User: What is the target, and where does the binder sit on it?

Advisor: It is an EthD family reductase from Streptomyces, possibly just one domain of it. The site is mostly helical, with acidic side chains around a small hydrophobic patch. The binder is a nanobody, numbered sequentially rather than by an antibody scheme.

User: Here is the target: MHRIVVEYFGPADPDAFDARYRDEHVALVRAIPGLVDFHLSHPRGLRGVTPYLVAEMSFADEDAVATALRSAELAEAREHAAGFEVASTALYTSSPRQP

And the starting nanobody: QVQLQESGGGLVQAGGSLRLSCAASGTDLSRYVTGWYRQAPGKERELVAGITRYGRTNYADSVKSRFTISRDNAKNTVYLQMNSLKPEDTAVYYCAAFSVGSAADSYWGQGTQVTVSS

Here is the predicted structure of the unmutated complex.
């Protein structure tokens, strides 16, 4: 599985952020072509800087990730996410493997 | 000025079908991402089905293959066809429309009750 991951740090209003994510952003993410799985977590910090919300989107292979990254649907989700009042975000791809 | 009005809810036996309608006034729905959401007692509101401005549809896993969202731009209306209904589909169903980018425009209907008896 290959992933697109978004981390959101320091929302100005965590309850408002969660509500808008649930009520609006999820609909945009689910429309992304090739999406196999979509998981959310609110991590708890153990050491270092911890994001408030982690969104993990899984795809079958690297070509599916590339197609998703070029899609109008992902661009629309990104445009919507730019309206969140957060301190910062991180966006990256990740392809976990056994060591 | 924008108003969303749901209709088509009611009481139906398990295995039955309902068609929900969401008629919009004061705007053109094709400018928005629209969706159907539901909320059962004691639960958070969840997205059931969505349709993008470009017409791409998506569904929650729990309703996939049983529910179909569609949009009729000429009637400025979004529909939810619900087939093979189960008691766990019982909820208040809401229509919502929202703009992309700035979070200023988000509109919700008042909800319509769907009750599926066993």
């Amino acid at each position: 599985m290959h992933r697109i991951v978004v981390e959101y740090f320091g929302p100005a209003d965590p309850d408002a952020f969660d509500a808008r994510y649930r009520d609006e952003h999820v609909a945009l993410v689910r429309a992304i072509p090739g999406l196999v799985d979509f998981h959310l977590s609110h991590p708890r910090g153990l050491r270092g800087v911890t994001p408030y919300l982690v969104a993990e989107m899984s795809f079958a292979d690297e070509d599916a990730v590339a197609t998703a990254l070029r899609s109008a649907e992902l661009a629309e989700a990104r445009e919507h996410a730019a309206g969140f009042e957060v301190a910062s975000t991180a966006l990256y791809t990740s392809s976990p493997r056994q060591p | 000025q924008v108003q969303l009005q749901e209709s088509g809810g009611g009481l139906v036996q398990a295995g039955g079908s309902l068609r929900l309608s969401c008629a919009a006034s004061g705007t053109d729905l094709s400018r928005y991402v629209t969706g159907w959401y539901r909320q059962a007692p004691g639960k958070e509101r969840e997205l059931v089905a969505g349709i993008t401005r470009y017409g791409r549809t998506n569904y929650a896993d729990s309703v996939k293959s049983r529910f179909t969202i569609s949009r009729d731009n000429a009637k400025n209306t979004v529909y939810l066809q619900m087939n093979s209904l189960k008691p766990e589909d019982t909820a208040v169903y809401y229509c919502a429309a929202f703009s992309v980018g700035s979070a200023a425009d988000s509109y919700w209907g008042q909800g319509t009750q769907v009750t599926v008896s066993s």

How do they meet?

Advisor: The binder's framework residues Y37, R45 and W108 gather around target D23, while its L47 lies on V26 and A27. CDR2 reaches toward target E73 and E76, and CDR3 spans the helices carrying L28 and H80. All structures and binding effects here come from computer prediction, not laboratory measurement.

User: The first candidate is F98G. Binder F98, in CDR3, packs against target E24, A27 and L28. Would the binder hold on more firmly?

Advisor: No, far less firmly, the prediction says. No reliable pose emerges. Glycine probably leaves a hole where the ring covers the hydrophobic patch.

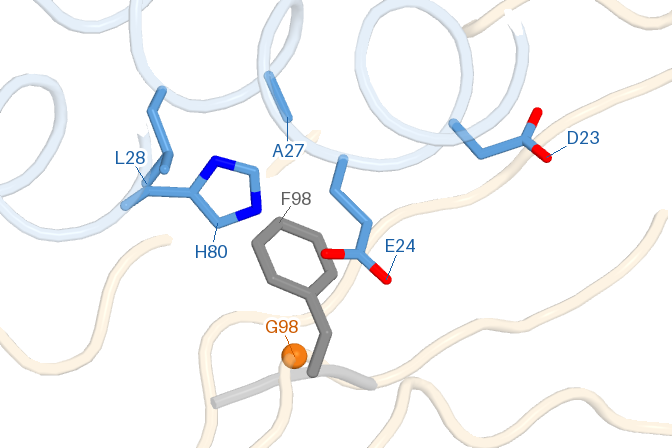
F98G, laid onto the starting pose near target E24, A27 and L28, with the old side chain gray, the new residue orange and target residues blue. Dashes in these pictures mark polar contacts in a single prediction; the text counts only contacts that most of the models share.

User: Does F98Y, which adds a hydroxyl to that same ring, strengthen or weaken the complex?

Advisor: It is predicted to weaken it greatly, and the binder cannot be placed with confidence. The hydroxyl may lack room or a hydrogen-bonding partner.

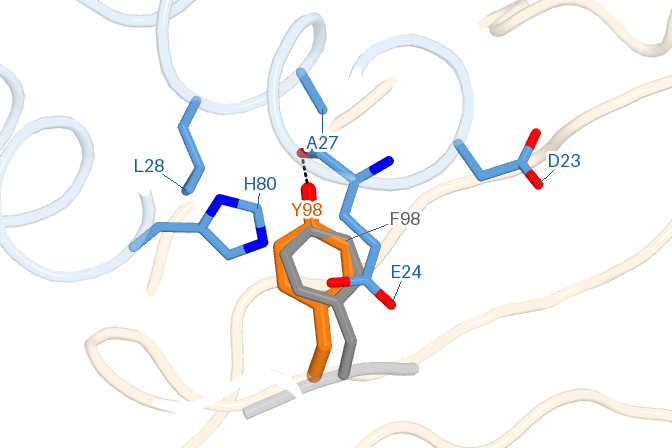
F98Y near target E24, A27 and L28.

User: In CDR2, binder R53 forms a salt bridge with target E76, while R56 bridges to E73 and packs on A31. How would you classify R53I/R56W?

Advisor: As strongly affinity-reducing in the model, with no dependable pose. Losing both positive charges opposite the glutamates is a likely cause, though the swaps cannot be judged separately.

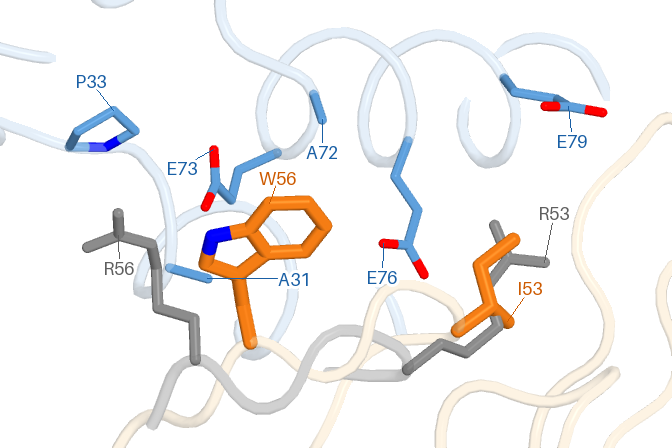
R53I/R56W near target A31, E73 and E76.

User: Binder F98 covers target E24, A27 and L28, and G101, also in CDR3, grazes R20 and E79. Would F98N/G101W give a firmer hold?

Advisor: No, a much looser one is expected, and the pose is uncertain. Polar asparagine seems a poor substitute for the ring, but the bulky tryptophan could also contribute.

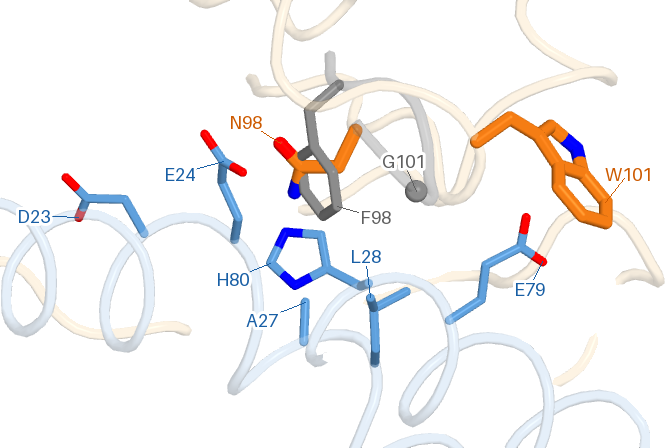
F98N/G101W near target E24, A27, L28 and E79.

User: Binder Y54 in CDR2 rests on target E76, and S106 in CDR3 only brushes E24. What does Y54R/S106R do to the complex?

Advisor: It strengthens it in the prediction and becomes the current lead. Binder R106 forms a salt bridge with target E24 and packs against R20 despite their like charges. R54 just skims target A72. Extra positive charge plausibly suits this acidic surface, though this pair does not show which swap matters.

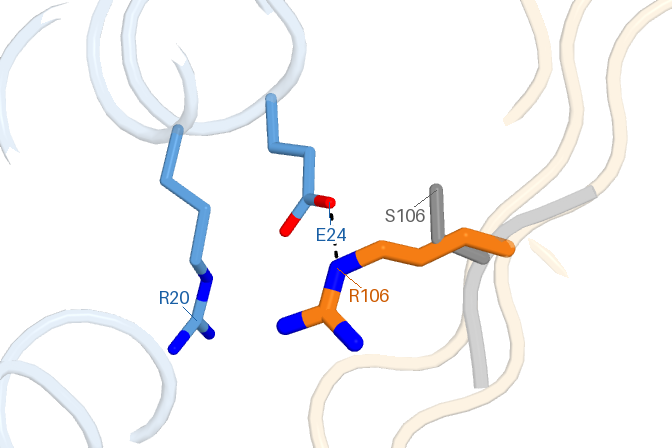
S106R near target R20 and E24.

User: Binder R56 now hydrogen-bonds to the backbone of target A31 and packs on P33 and E73, while R106 pairs with E24. Is R56S/R106S affinity-enhancing, affinity-reducing or neutral?

Advisor: Affinity-reducing, by prediction. Binder S56 hydrogen-bonds to target E73, S106 does so to E24, and R54 settles against A72. The short, neutral serines probably cannot replace the arginines' reach and charge.

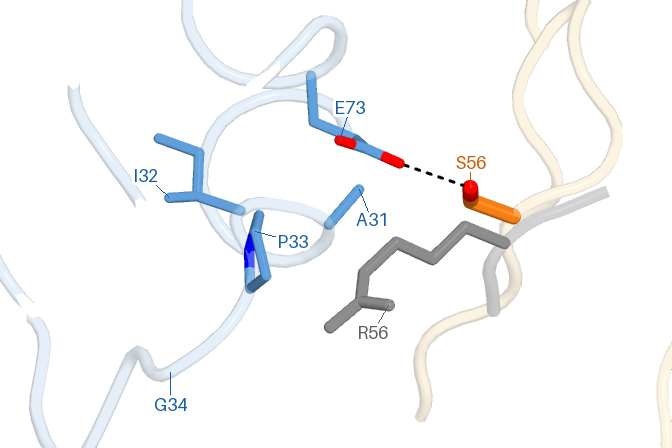
R56S near target A31, P33 and E73.

User: Binder V100 in CDR3 nestles among target L28, E76, E79 and H80. Would V100N bind more tightly?

Advisor: No, less tightly in the model. N100 hydrogen-bonds to the backbone of target E76 and H80 and still packs on H80, while binder R56 gains a salt bridge with E73. These polar gains apparently do not repay the lost packing, including that on hydrophobic L28.

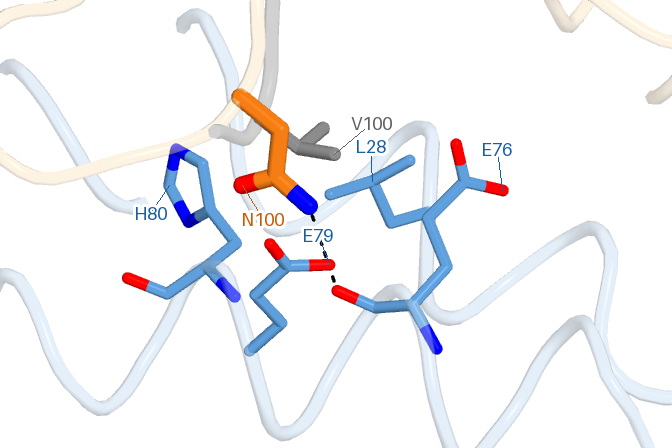
V100N near target L28, E76, E79 and H80.

User: Binder N58 in CDR2 hydrogen-bonds to the backbone of target A27 and lies against R30, and F98 touches E24 and L28. Does N58T/F98M strengthen or weaken binding?

Advisor: It weakens predicted binding sharply. M98 keeps both contacts, and T58 hydrogen-bonds to the backbone of target R30 instead. Binder R106 gains a salt bridge with target D23, but L47 loses its backbone hydrogen bond to R30 and V100 leaves H80. The fit seems to shift, through either swap or both.

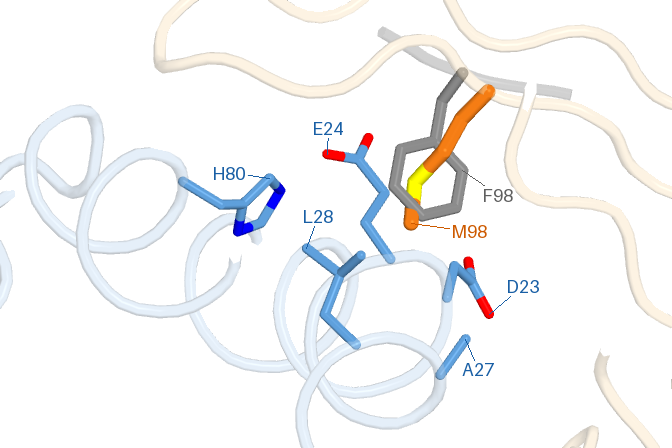
F98M near target E24, A27 and L28.

User: Binder V33 in CDR1 packs on target L28, and R53 pairs with E76. How does V33T/R53K classify?

Advisor: As affinity-enhancing in the prediction, so it becomes the current lead, keeping R54 and R106. T33 and K53 preserve the old contacts, while binder R54 gains packing on target A72 and a salt bridge with E73. These conservative swaps may let CDR2 sit better, but neither can be credited alone.

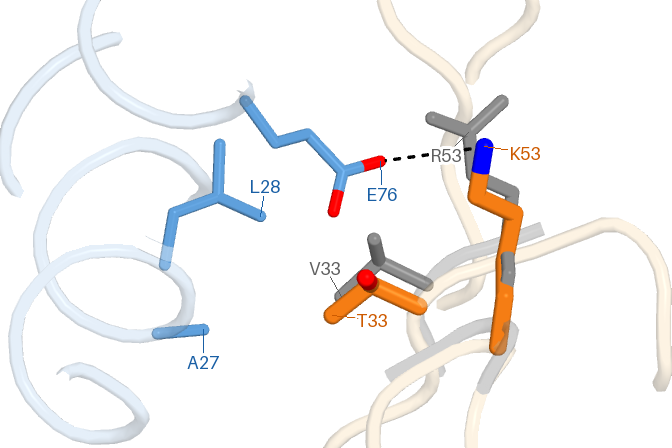
V33T/R53K near target A27, L28 and E76.

User: Binder F98 lies on target E24, A27 and L28, and V100 on E76, E79 and H80. Would F98W/V100G grip more firmly?

Advisor: No, the computed grip is far weaker, with no trustworthy pose. Tryptophan may crowd one spot while glycine empties the other.

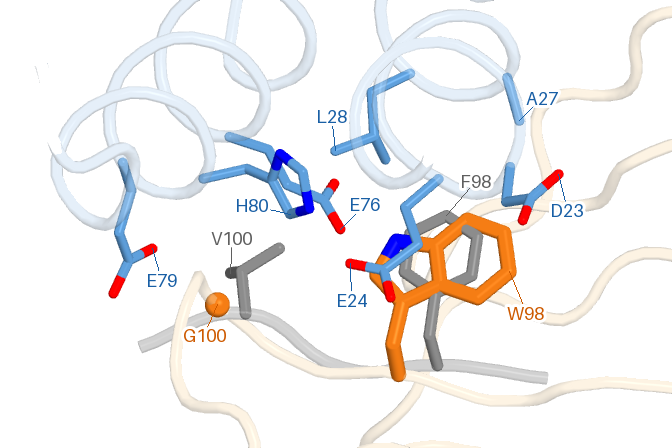
F98W/V100G near target E24, L28, E76 and H80.

User: Binder R56 contacts target A31 and P33 and bridges to E73, while F98 covers the L28 patch. What is the effect of R56M/F98Y?

Advisor: A large predicted weakening, leaving the binder's placement unresolved. F98Y already does that alone in the starting design, so the cost of removing the charge at binder position 56 is unclear.

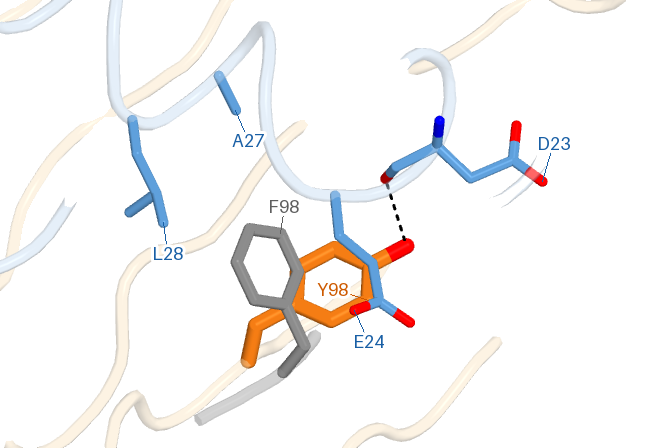
F98Y near target E24, A27 and L28.

User: Binder T52 in CDR2 hardly reaches target A31, and F98 has its contacts with E24, A27 and L28. Where does T52Q/F98M fall?

Advisor: It is modelled as strongly affinity-reducing. Q52 packs on target A31, but M98 keeps only E24. Binder E44 gains contact with target R22, while T33 loses L28 and R54 loses A72. Uncovering the hydrophobic patch may be the cost, though either swap could cause it.

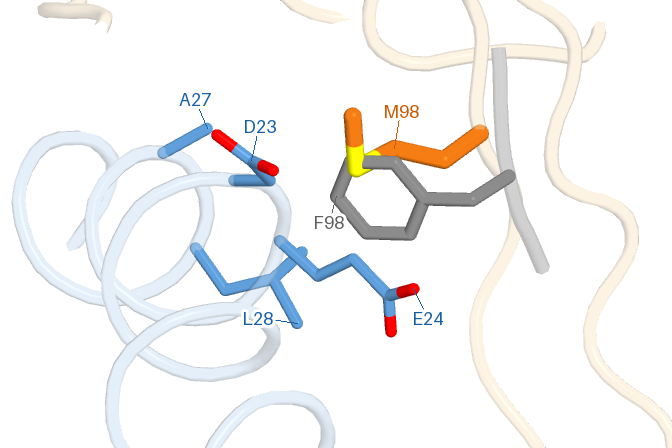
F98M near target E24, A27 and L28.

User: Binder N58 lies against target R30. Would N58D tighten the hold?

Advisor: No, it is predicted to loosen it greatly. D58 still packs on target R30, without a salt bridge, and binder R56 gains packing on A31, so the contacts do not explain the drop. Perhaps a negative charge is unwelcome here, or aspartate misses the amide that hydrogen-bonds to the target's A27 backbone in other models.

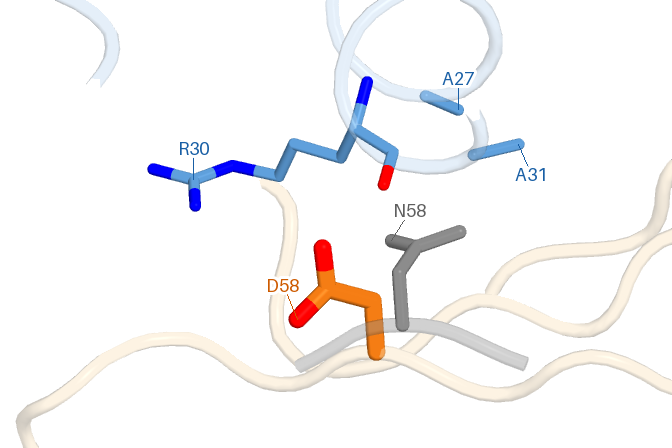
N58D near target A27, R30 and A31.

User: In the current lead, binder R54 packs on target A72 and bridges to E73 and E76. Does the reversion R54Y strengthen or weaken the complex?

Advisor: It weakens it, as computed. Y54 keeps target A72 and binder R56 picks up A31, but position 54 loses both salt bridges. This single swap suggests that arginine contributes through its charge.

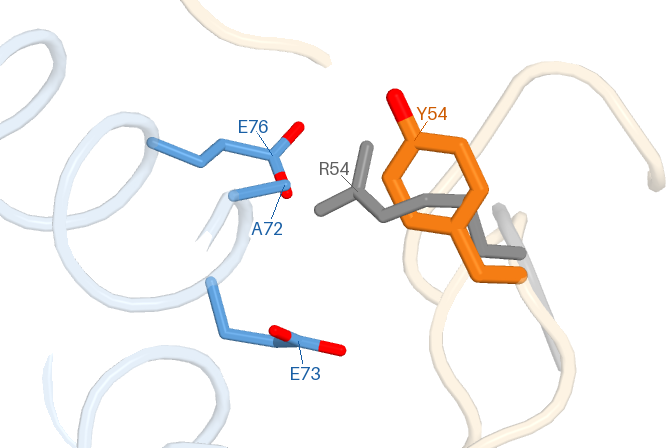
R54Y near target A72, E73 and E76.

User: Binder G101 only grazes target E79, and F98 sits on E24, A27 and L28. How would you class F98M/G101P?

Advisor: Roughly neutral in predicted affinity, so the current lead stays. M98 touches target E24 and L28, P101 packs on E76 and E79, and binder A103 reaches E24. Meanwhile binder T33 loses target L28, R54 loses A72, and K53 loses its bridge to E76. Gains may offset losses, and methionine at 98 is evidently tolerable in some settings.

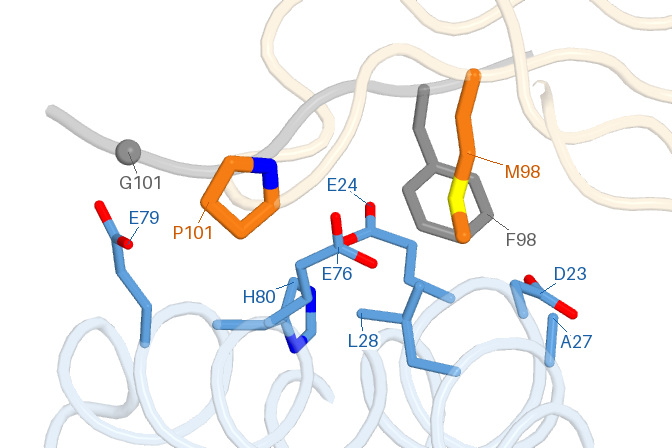
F98M/G101P near target E24, L28, E76 and E79.

User: Starting from that same faint contact between binder G101 and target E79, would G101Y hold more firmly?

Advisor: No, about as firmly as before in the model, and it is not kept. Y101 packs on target E79, but the salt bridges from binder K53 to E76 and R54 to E73 disappear. It looks like an even trade.

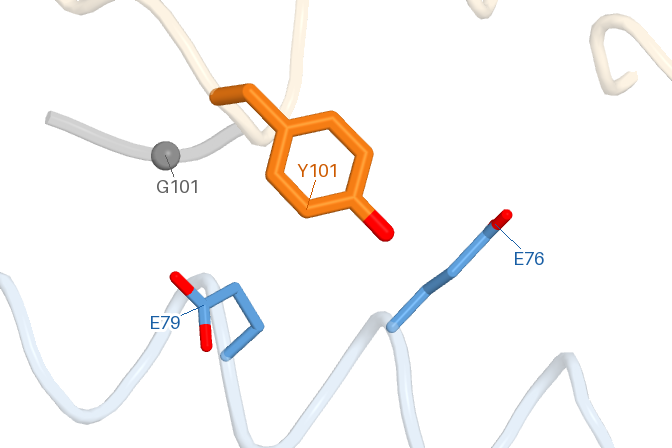
G101Y near target E76 and E79.

User: What does R54S do to binding, given binder R54's contacts with target A72, E73 and E76?

Advisor: It is expected to weaken it. S54 scarcely reaches target E73. Since both a large and a small neutral side chain fall short of arginine, positive charge with reach seems to be what counts.

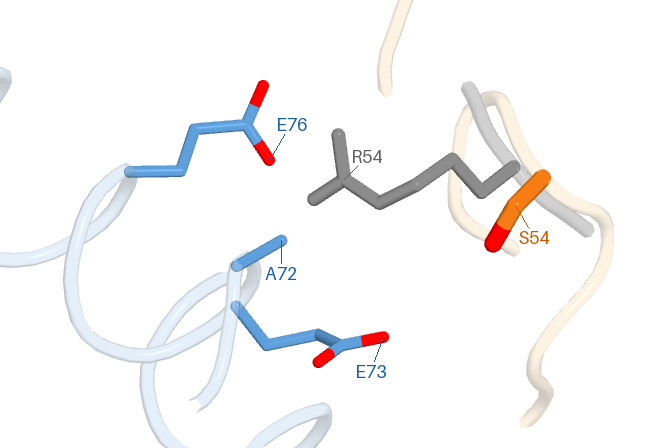
R54S near target A72, E73 and E76.

User: Binder A103 in CDR3 has no lasting contact with the target. Is A103P enhancing, reducing or neutral?

Advisor: Affinity-enhancing in the prediction, and it becomes the current lead. P103 makes no steady contact either, so the contacts offer no explanation. Proline restricts the backbone and may steady the loop in its binding shape.

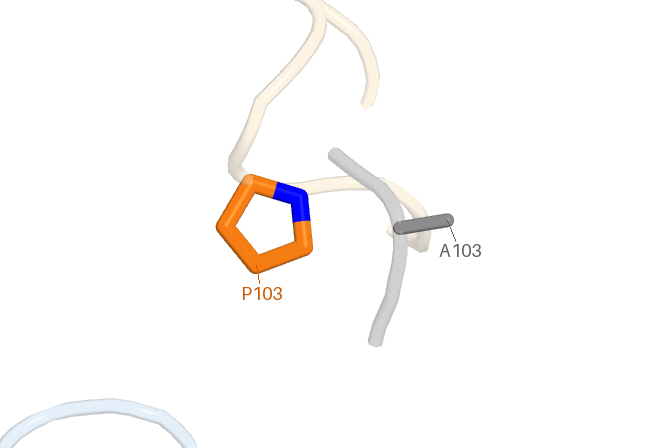
A103P, with the old binder laid onto the new pose and no target residue close enough to draw.

User: Which design comes out best overall?

Advisor: The one carrying V33T/R53K/Y54R/A103P/S106R. It fares far better than the start in the predictions, with a confidently modelled interface.

Its sequence is: QVQLQESGGGLVQAGGSLRLSCAASGTDLSRYTTGWYRQAPGKERELVAGITKRGRTNYADSVKSRFTISRDNAKNTVYLQMNSLKPEDTAVYYCAAFSVGSPADRYWGQGTQVTVSS

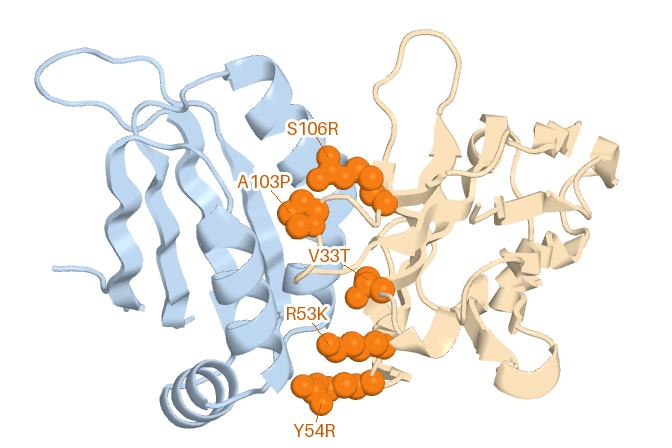
The final complex, with the target pale blue, the binder pale orange and the side chains that differ from the start as orange spheres.

User: So what does this target want from a binder?

Advisor: The predictions favor a snug hydrophobic center flanked by positive charge. Binder F98 covers target E24, A27 and L28, with T33 also on L28 and the small, nonpolar V100 reaching across to H80. Binder K53 and R56 pair with target E76 and E73, and R106 with E24. Arginine is preferred at binder position 54, although its salt bridges come and go between models, and proline at 103.

Neutral N58 suits the spot beside target A27 and R30. The framework contacts, binder Y37, R45 and W108 on target D23 and L47 on V26 and A27, persist but are never tested by a swap.

The predictions argue against glycine or tyrosine at binder position 98, where no replacement tried gives an improved candidate. They also disfavor asparagine at 100, aspartate at 58, and stripping positive charge from CDR2. Added bulk at 101 brings no net gain in the candidates tried.